User: An arginine, set beside a proline in a loop, stands out at this site on a bacterial Mur ligase C-terminal domain-containing protein. What does a minibinder need here?

Target: MGRWQTIGNNPRIVCDTGHNEAGIAQILEQINSIPYKKLHIVFGVVDDKNIDSILTMLPKEATYYFCKASIPRALDEKILFEKAAKFNLNGNSFKNVELALESARQNAQKEDFIFVGGSTFVVADLLELGS

Starting binder: MTEEEYLEELERLEAELARLIEEILAEYDPEDLGFPLFIIEGYREEMANAPPSEHRKITRAYVRTLKVFRHFYRISQREKRALRNQ

Here is the predicted structure of the unmutated complex.
Amino acid sequence: MGRWQTIGNNPRIVCDTGHNEAGIAQILEQINSIPYKKLHIVFGVVDDKNIDSILTMLPKEATYYFCKASIPRALDEKILFEKAAKFNLNGNSFKNVELALESARQNAQKEDFIFVGGSTFVVADLLELGS
Amino acid sequence: MTEEEYLEELERLEAELARLIEEILAEYDPEDLGFPLFIIEGYREEMANAPPSEHRKITRAYVRTLKVFRHFYRISQREKRALRNQ
């Protein structure tokens, strides 16, 4: 089970492995409880079956950084970006999680909030845990 | 990287993946195995469909993913123990 994990401050950066409708809804509720000036969302998915329902839920006021996890079957970041544009989600696409997060860091001010998620594979690419 | 070095690294990664899978299947509550089993099946499918040159990258990605799952599982288990001791 994914969980809300702070991985950086100034701006606060949180990752979570929630990827289905229920998980995303919980994440959004937690985001809404946090004071921030602007919201940045680094997002990538593996399974595109129910992506439309997820994209419908996502906040339109956030800036998006769509990315592809390192596994071959992850959804192409340009395809994800194109699908998200149909739901009025504004942002760009990036080849991997590192490039997406770096762009979010460069655009964010210390009072902003950065969320990273959409799949466990995205979080795994970001958190290179040792043994 | 030489072919020999590549094969040695792949063997190390495959052994690491096997240890993670064994730990998860043997030690984790059955109700928590849905995601790990999905991951194991995905790994088998991806390896079967990929050329040998991609096997190291795939194996490394699945090792990292199971490590992230294990990380969060261990945190959850520690919290459950702490609540029982209150």

Advisor: We can compare each binder mutant with its parent, the best design so far. All structures and outcomes are computed, and none has been checked by experiment. The starting binder is helical and has no reliably predicted position on the target.

User: What do p.Val68Ser and p.Arg70His do in helix 3?

Advisor: They give a predicted loss. They remove a hydrophobic branch and a positive charge, but without a dependable pose, contacts cannot explain the result.

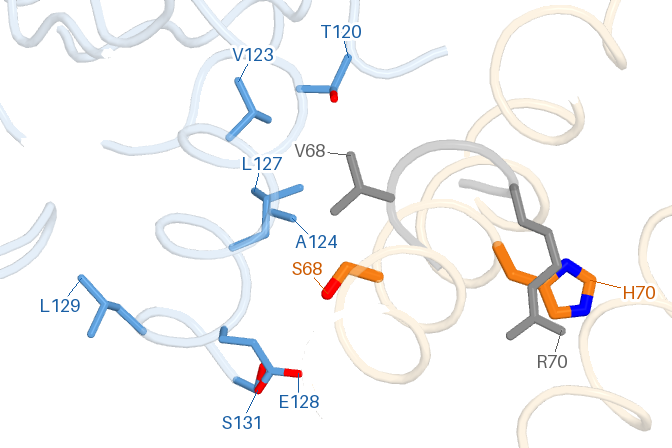
p.Val68Ser and p.Arg70His near target Thr120, Ala124 and Leu129, with old side chains gray, new ones orange and target residues blue. In every panel, a dashed line is a polar contact in that particular model; a bond that most other predictions lack is treated as absent in the text.

User: And p.Val68His with p.Ile75Leu?

Advisor: This mutant is expected to be a weaker binder. Helix 3 gains a polar ring and a differently branched hydrophobic side chain, and its placement stays uncertain.

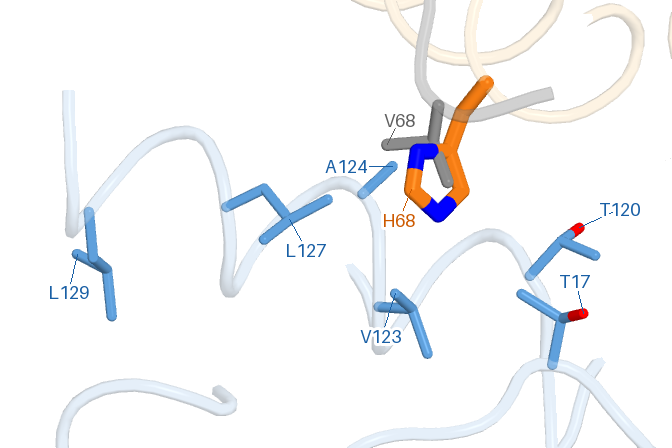
p.Val68His near target Thr120, Val123 and Ala124.

User: What about p.Thr65His, in the same helix?

Advisor: It is a predicted loss. A bulkier ring replaces a small hydroxyl-bearing side chain, with no trustworthy interface to show why that matters.

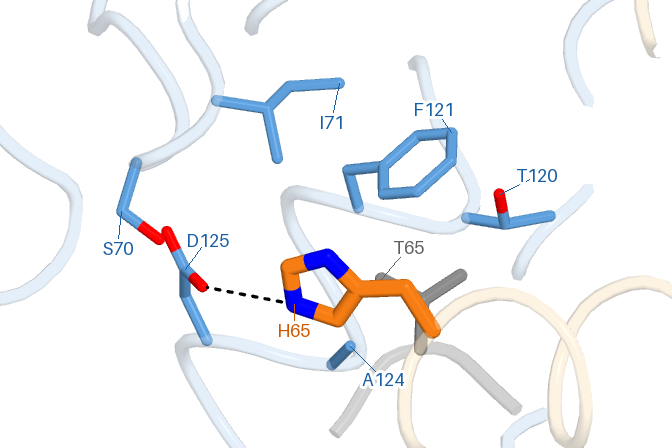
p.Thr65His near target Ile71, Thr120 and Phe121.

User: And p.Thr65Phe?

Advisor: Predicted binding is about unchanged. The hydrophobic ring does not settle the binder into place, so Thr65 stays.

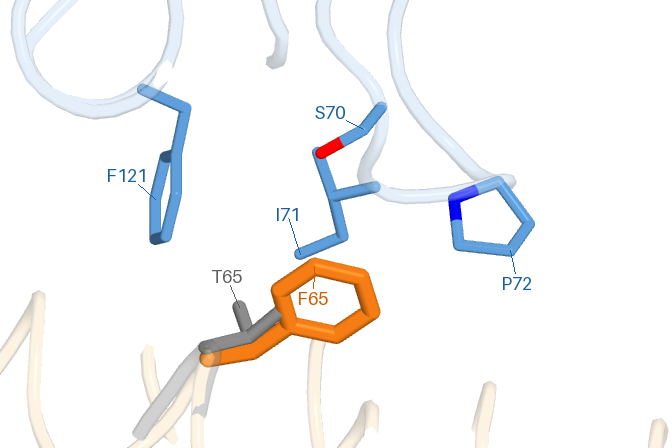
p.Thr65Phe near target Ile71 and Phe121, with the old binder laid onto the new pose.

User: How does p.Ala61Arg fare, one turn earlier?

Advisor: A weaker binder is expected. A methyl group becomes a long, positive side chain, but the pose remains too uncertain to interpret.

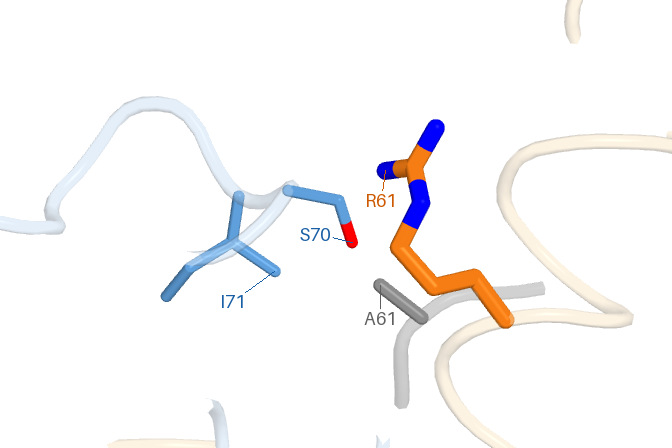
p.Ala61Arg near target Ser70 and Ile71.

User: What about p.Phe69Asp with p.Glu79Gln?

Advisor: The prediction is essentially level. Helix 3 gains one acid and loses another, still without a clear docking position. The starting design remains the parent.

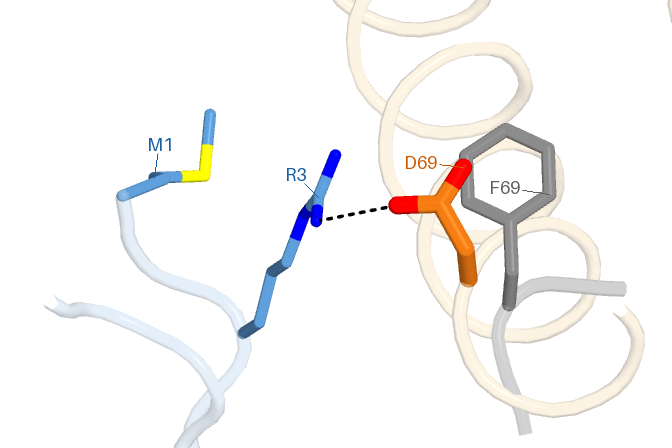
p.Phe69Asp near target Met1 and Arg3.

User: And p.Glu46Asp in helix 2 with p.Ser76Glu in helix 3?

Advisor: They bring a large predicted gain, and this mutant becomes the parent. A defined pose appears, with binder Asp46 resting against target Pro72 and Arg73 and hydrogen bonding to that arginine's backbone. Binder Glu76 only grazes target Met1. The shorter acid plausibly fits the loop better, although this pair alone cannot assign the credit.

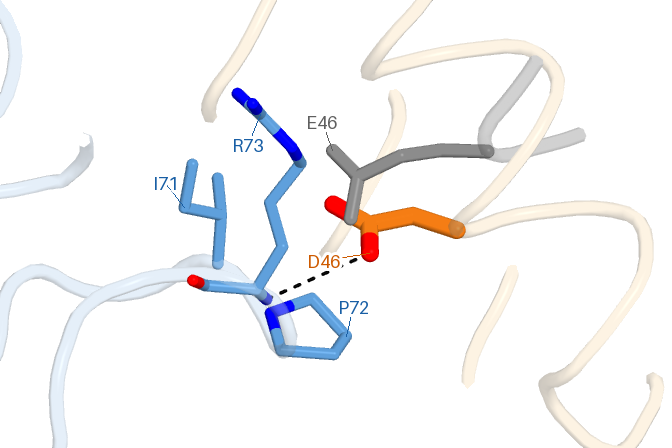
p.Glu46Asp near target Ile71, Pro72 and Arg73.

User: What does p.Phe35Glu do in helix 2?

Advisor: The mutant is expected to be a much weaker binder. The ring lies against target Thr120, whereas the glutamate meets target Val46 in a shifted pose. Binder Asp46 gains a salt bridge to target Arg73 but loses its backbone hydrogen bond and loop packing, suggesting that charge pairing cannot replace that fit.

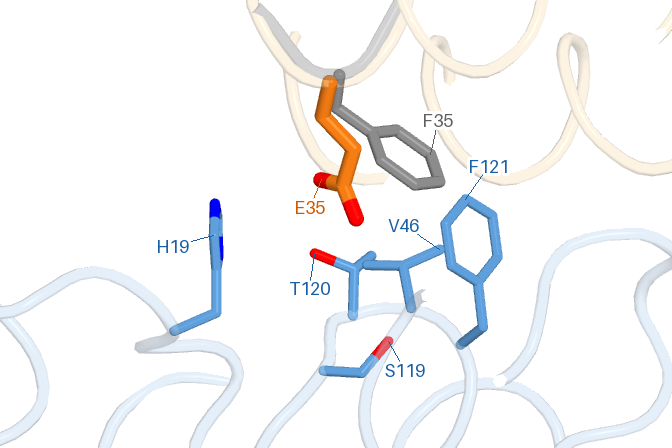
p.Phe35Glu near target Val46 and Thr120, with the old binder laid onto the new pose.

User: How about p.Phe38His with p.Val68Ser?

Advisor: A large predicted loss follows, and the pose becomes uncertain. In the parent, Phe38 on helix 2 touches target Val46 and Arg73, while binder Val68 nestles among target Thr120, Ala124 and Leu129. Polar replacements probably cover these surfaces poorly, but either mutation could be responsible.

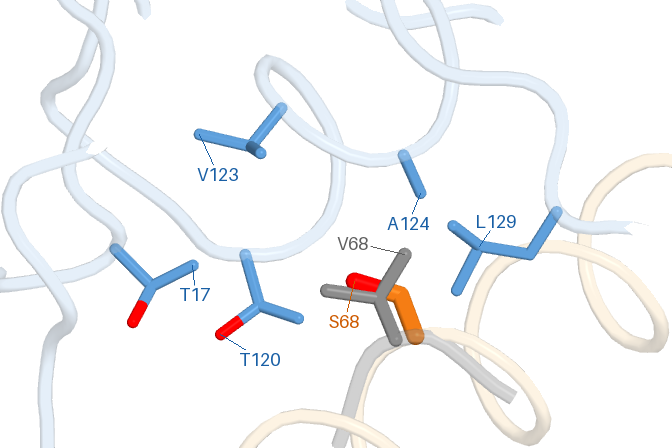
p.Val68Ser near target Thr120, Ala124 and Leu129.

User: And p.Asp46Glu with p.Ile58Val?

Advisor: Much weaker binding is predicted. The parent's Asp46 and Ile58 meet target Pro72 from helices 2 and 3. Lengthening one and shortening the other may spoil that fit, and no reliable pose remains.

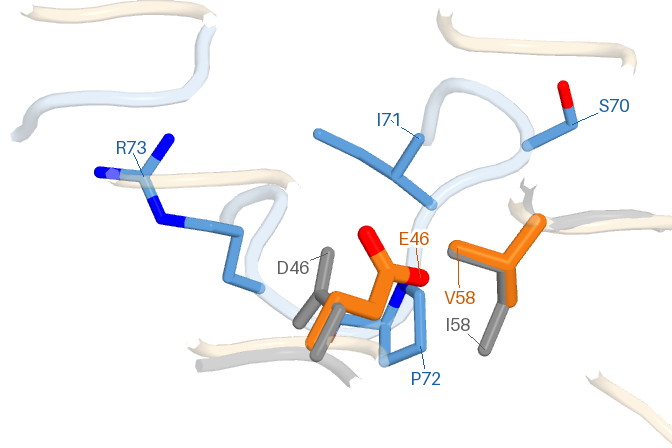
p.Asp46Glu and p.Ile58Val near target Pro72 and Arg73, with the mutant laid onto the parent's pose.

User: What about p.Ile58Leu with p.Phe69Val?

Advisor: The predicted loss is large. Binder Leu58 still reaches target Pro72, but binder Val69 gives up the ring's contact with target Met1 and only brushes target Thr120. The binder's Phe35 and Phe38 also lose their packing, which new contacts elsewhere apparently cannot offset.

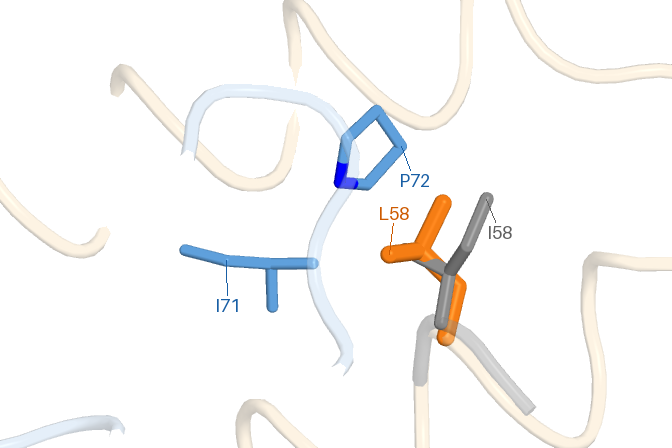
p.Ile58Leu near target Ile71 and Pro72.

User: How do p.Arg70Gln and p.Phe72Gln fare in helix 3?

Advisor: This is expected to be a weaker binder. Its residue 70 loses a marginal contact with the target's tail. The parent's Phe72 spans target Met1, Arg3 and Thr17, whereas glutamine keeps only the threonine, adding a hydrogen bond. The ring's broad coverage may be worth more, though its effect is not isolated.

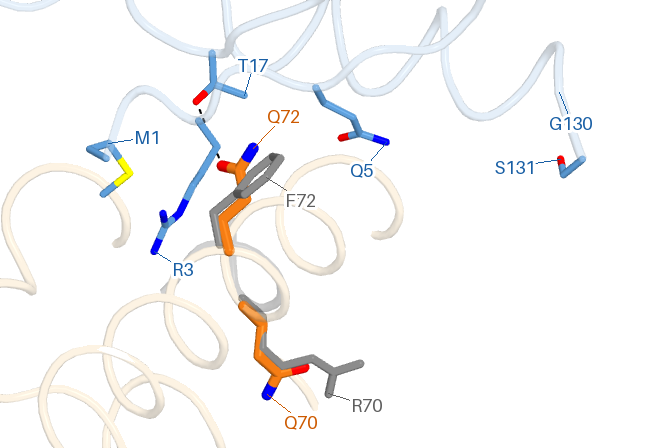
p.Phe72Gln and p.Arg70Gln near target Arg3, Thr17 and Ser131.

User: What do p.Phe69Asp and p.Glu79Gln do on this parent?

Advisor: They yield a predicted gain, and both are carried forward. Binder residue 69 trades packing against target Met1 for a salt bridge with target Arg3, while binder residue 79 gives up its own bridge to that arginine. Binder Val68 and Phe72 add contacts with target Leu127 and Gln5, respectively. Moving the charge probably helps only once the binder has a settled position.

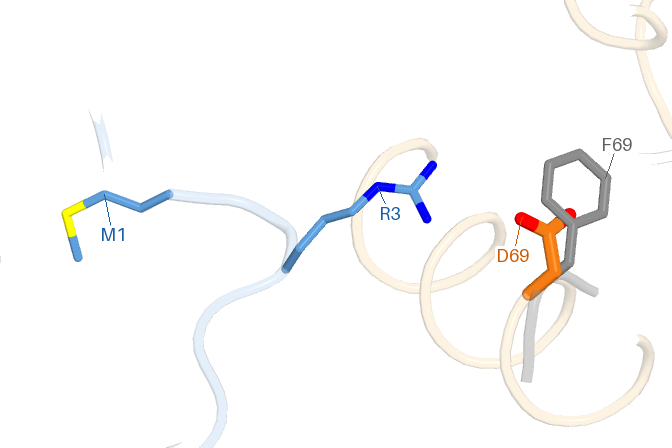
p.Phe69Asp near target Met1 and Arg3.

User: And p.Phe35Glu in this background?

Advisor: Now it is expected to make a stronger binder, which becomes the parent. Ring packing against target His19 and Thr120 gives way to a hydrogen bond with that threonine, and binder Phe38 regains target Val46. This time binder Asp46 keeps its hold on the loop, perhaps because the mutations at 69 and 79 steady the pose.

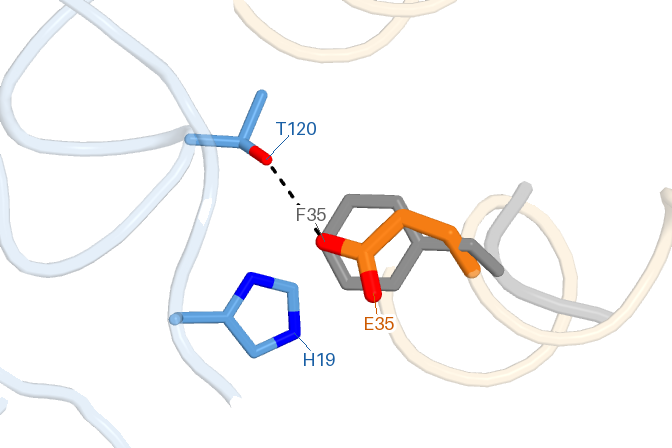
p.Phe35Glu near target His19 and Thr120.

User: What about p.Phe38Tyr with p.Asp69Leu?

Advisor: Together they cause a large predicted loss. Binder Tyr38 leaves target Arg73 and hydrogen bonds to the backbone of target Asp47. Binder Leu69, unable to pair with target Arg3, lies against target Phe121. The pose shifts and binder Asp46 loses its backbone bond, so the new contacts may come at the expense of better ones.

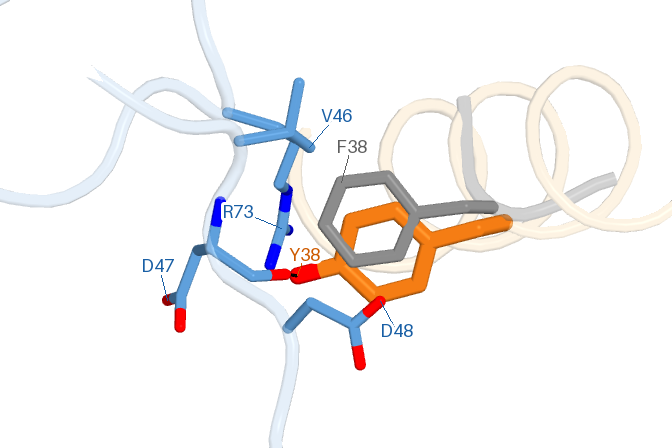
p.Phe38Tyr near target Val46, Asp47 and Arg73, with the old binder laid onto the new pose.

User: What does p.Asp46Glu do alone?

Advisor: A much weaker binder is expected. Glutamate keeps the same kinds of contact with target Pro72 and Arg73, but neighbouring binder Glu45 loses its salt bridge to that arginine. The extra methylene may disturb the local geometry, though the contacts only partly explain so large an effect.

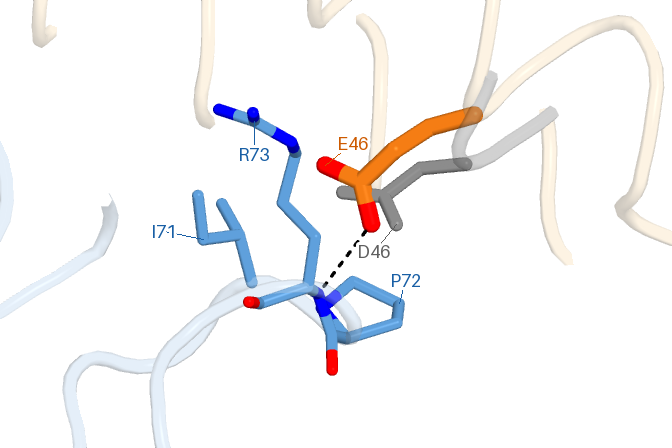
p.Asp46Glu near target Ile71, Pro72 and Arg73.

User: And p.Asp46Gln?

Advisor: That too is a large predicted loss. The neutral amide touches target Pro72 but loses the packing and backbone bond with target Arg73, and binder Ile58 leaves the proline. Since glutamate also fares badly, length seems to matter beyond charge.

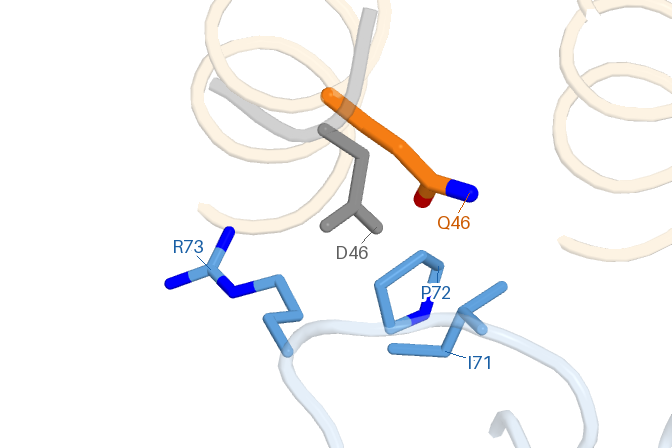
p.Asp46Gln near target Ile71, Pro72 and Arg73.

User: How about p.Tyr6Ala with p.Asp29Glu?

Advisor: Predicted binding hardly moves, so neither is kept. These binder positions, in helix 1 and a loop, make no lasting target contact before or after.

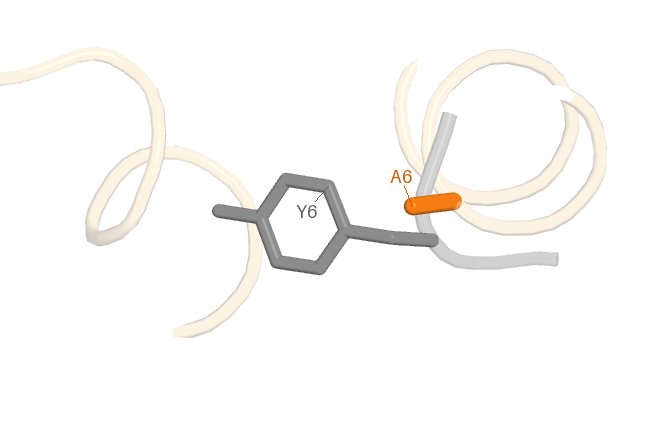
p.Tyr6Ala, with no target residue close enough to draw.

User: And p.Leu25Lys?

Advisor: No real change is predicted, and the parent stays. Neither leucine nor lysine engages the target from this helix 1 position.

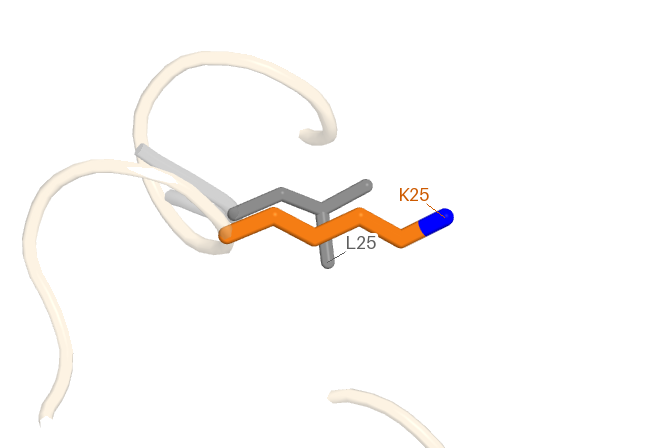
p.Leu25Lys, with no target residue close enough to draw.

User: Which design comes out best overall?

Advisor: The one carrying p.Phe35Glu, p.Glu46Asp, p.Phe69Asp, p.Ser76Glu and p.Glu79Gln. It has a confidently modelled interface and is expected to be a much stronger binder than the start.

Its sequence: MTEEEYLEELERLEAELARLIEEILAEYDPEDLGEPLFIIEGYREDMANAPPSEHRKITRAYVRTLKVDRHFYRIEQRQKRALRNQ

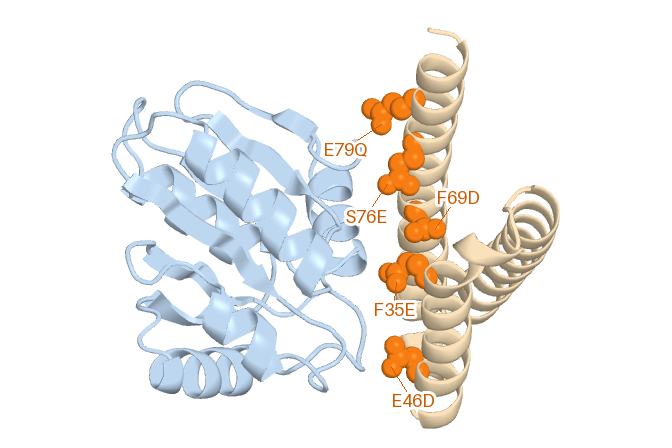
The whole final complex, with the target pale blue, the binder pale orange and side chains that differ from the start as orange spheres.

User: So what does this target want from a binder?

Advisor: The predictions favor well-placed acids around a hydrophobic centre. The clearest preference is for a short aspartate at binder position 46, fitting against target Pro72 and the backbone of target Arg73, while binder Glu45 pairs with that arginine's charge. Binder Asp69 and Glu76 form salt bridges with target Arg3. Binder Glu35 hydrogen bonds to target Thr120, but is favored only after the mutations at 69 and 79.

In the centre, binder Ile39, Tyr62, Thr65 and Val68 cover the target patch around Thr120, Phe121 and Ala124, with binder Arg64 bridging to target Asp125 alongside. The predictions also favor keeping the binder's aromatic Phe38 and Phe72 and its branched Ile58 and Val68, though that evidence comes from paired mutations.

They disfavor lengthening binder residue 46 to glutamate or glutamine, making those hydrophobic positions polar, and adding contacts that displace Asp46 from its fit against the target loop.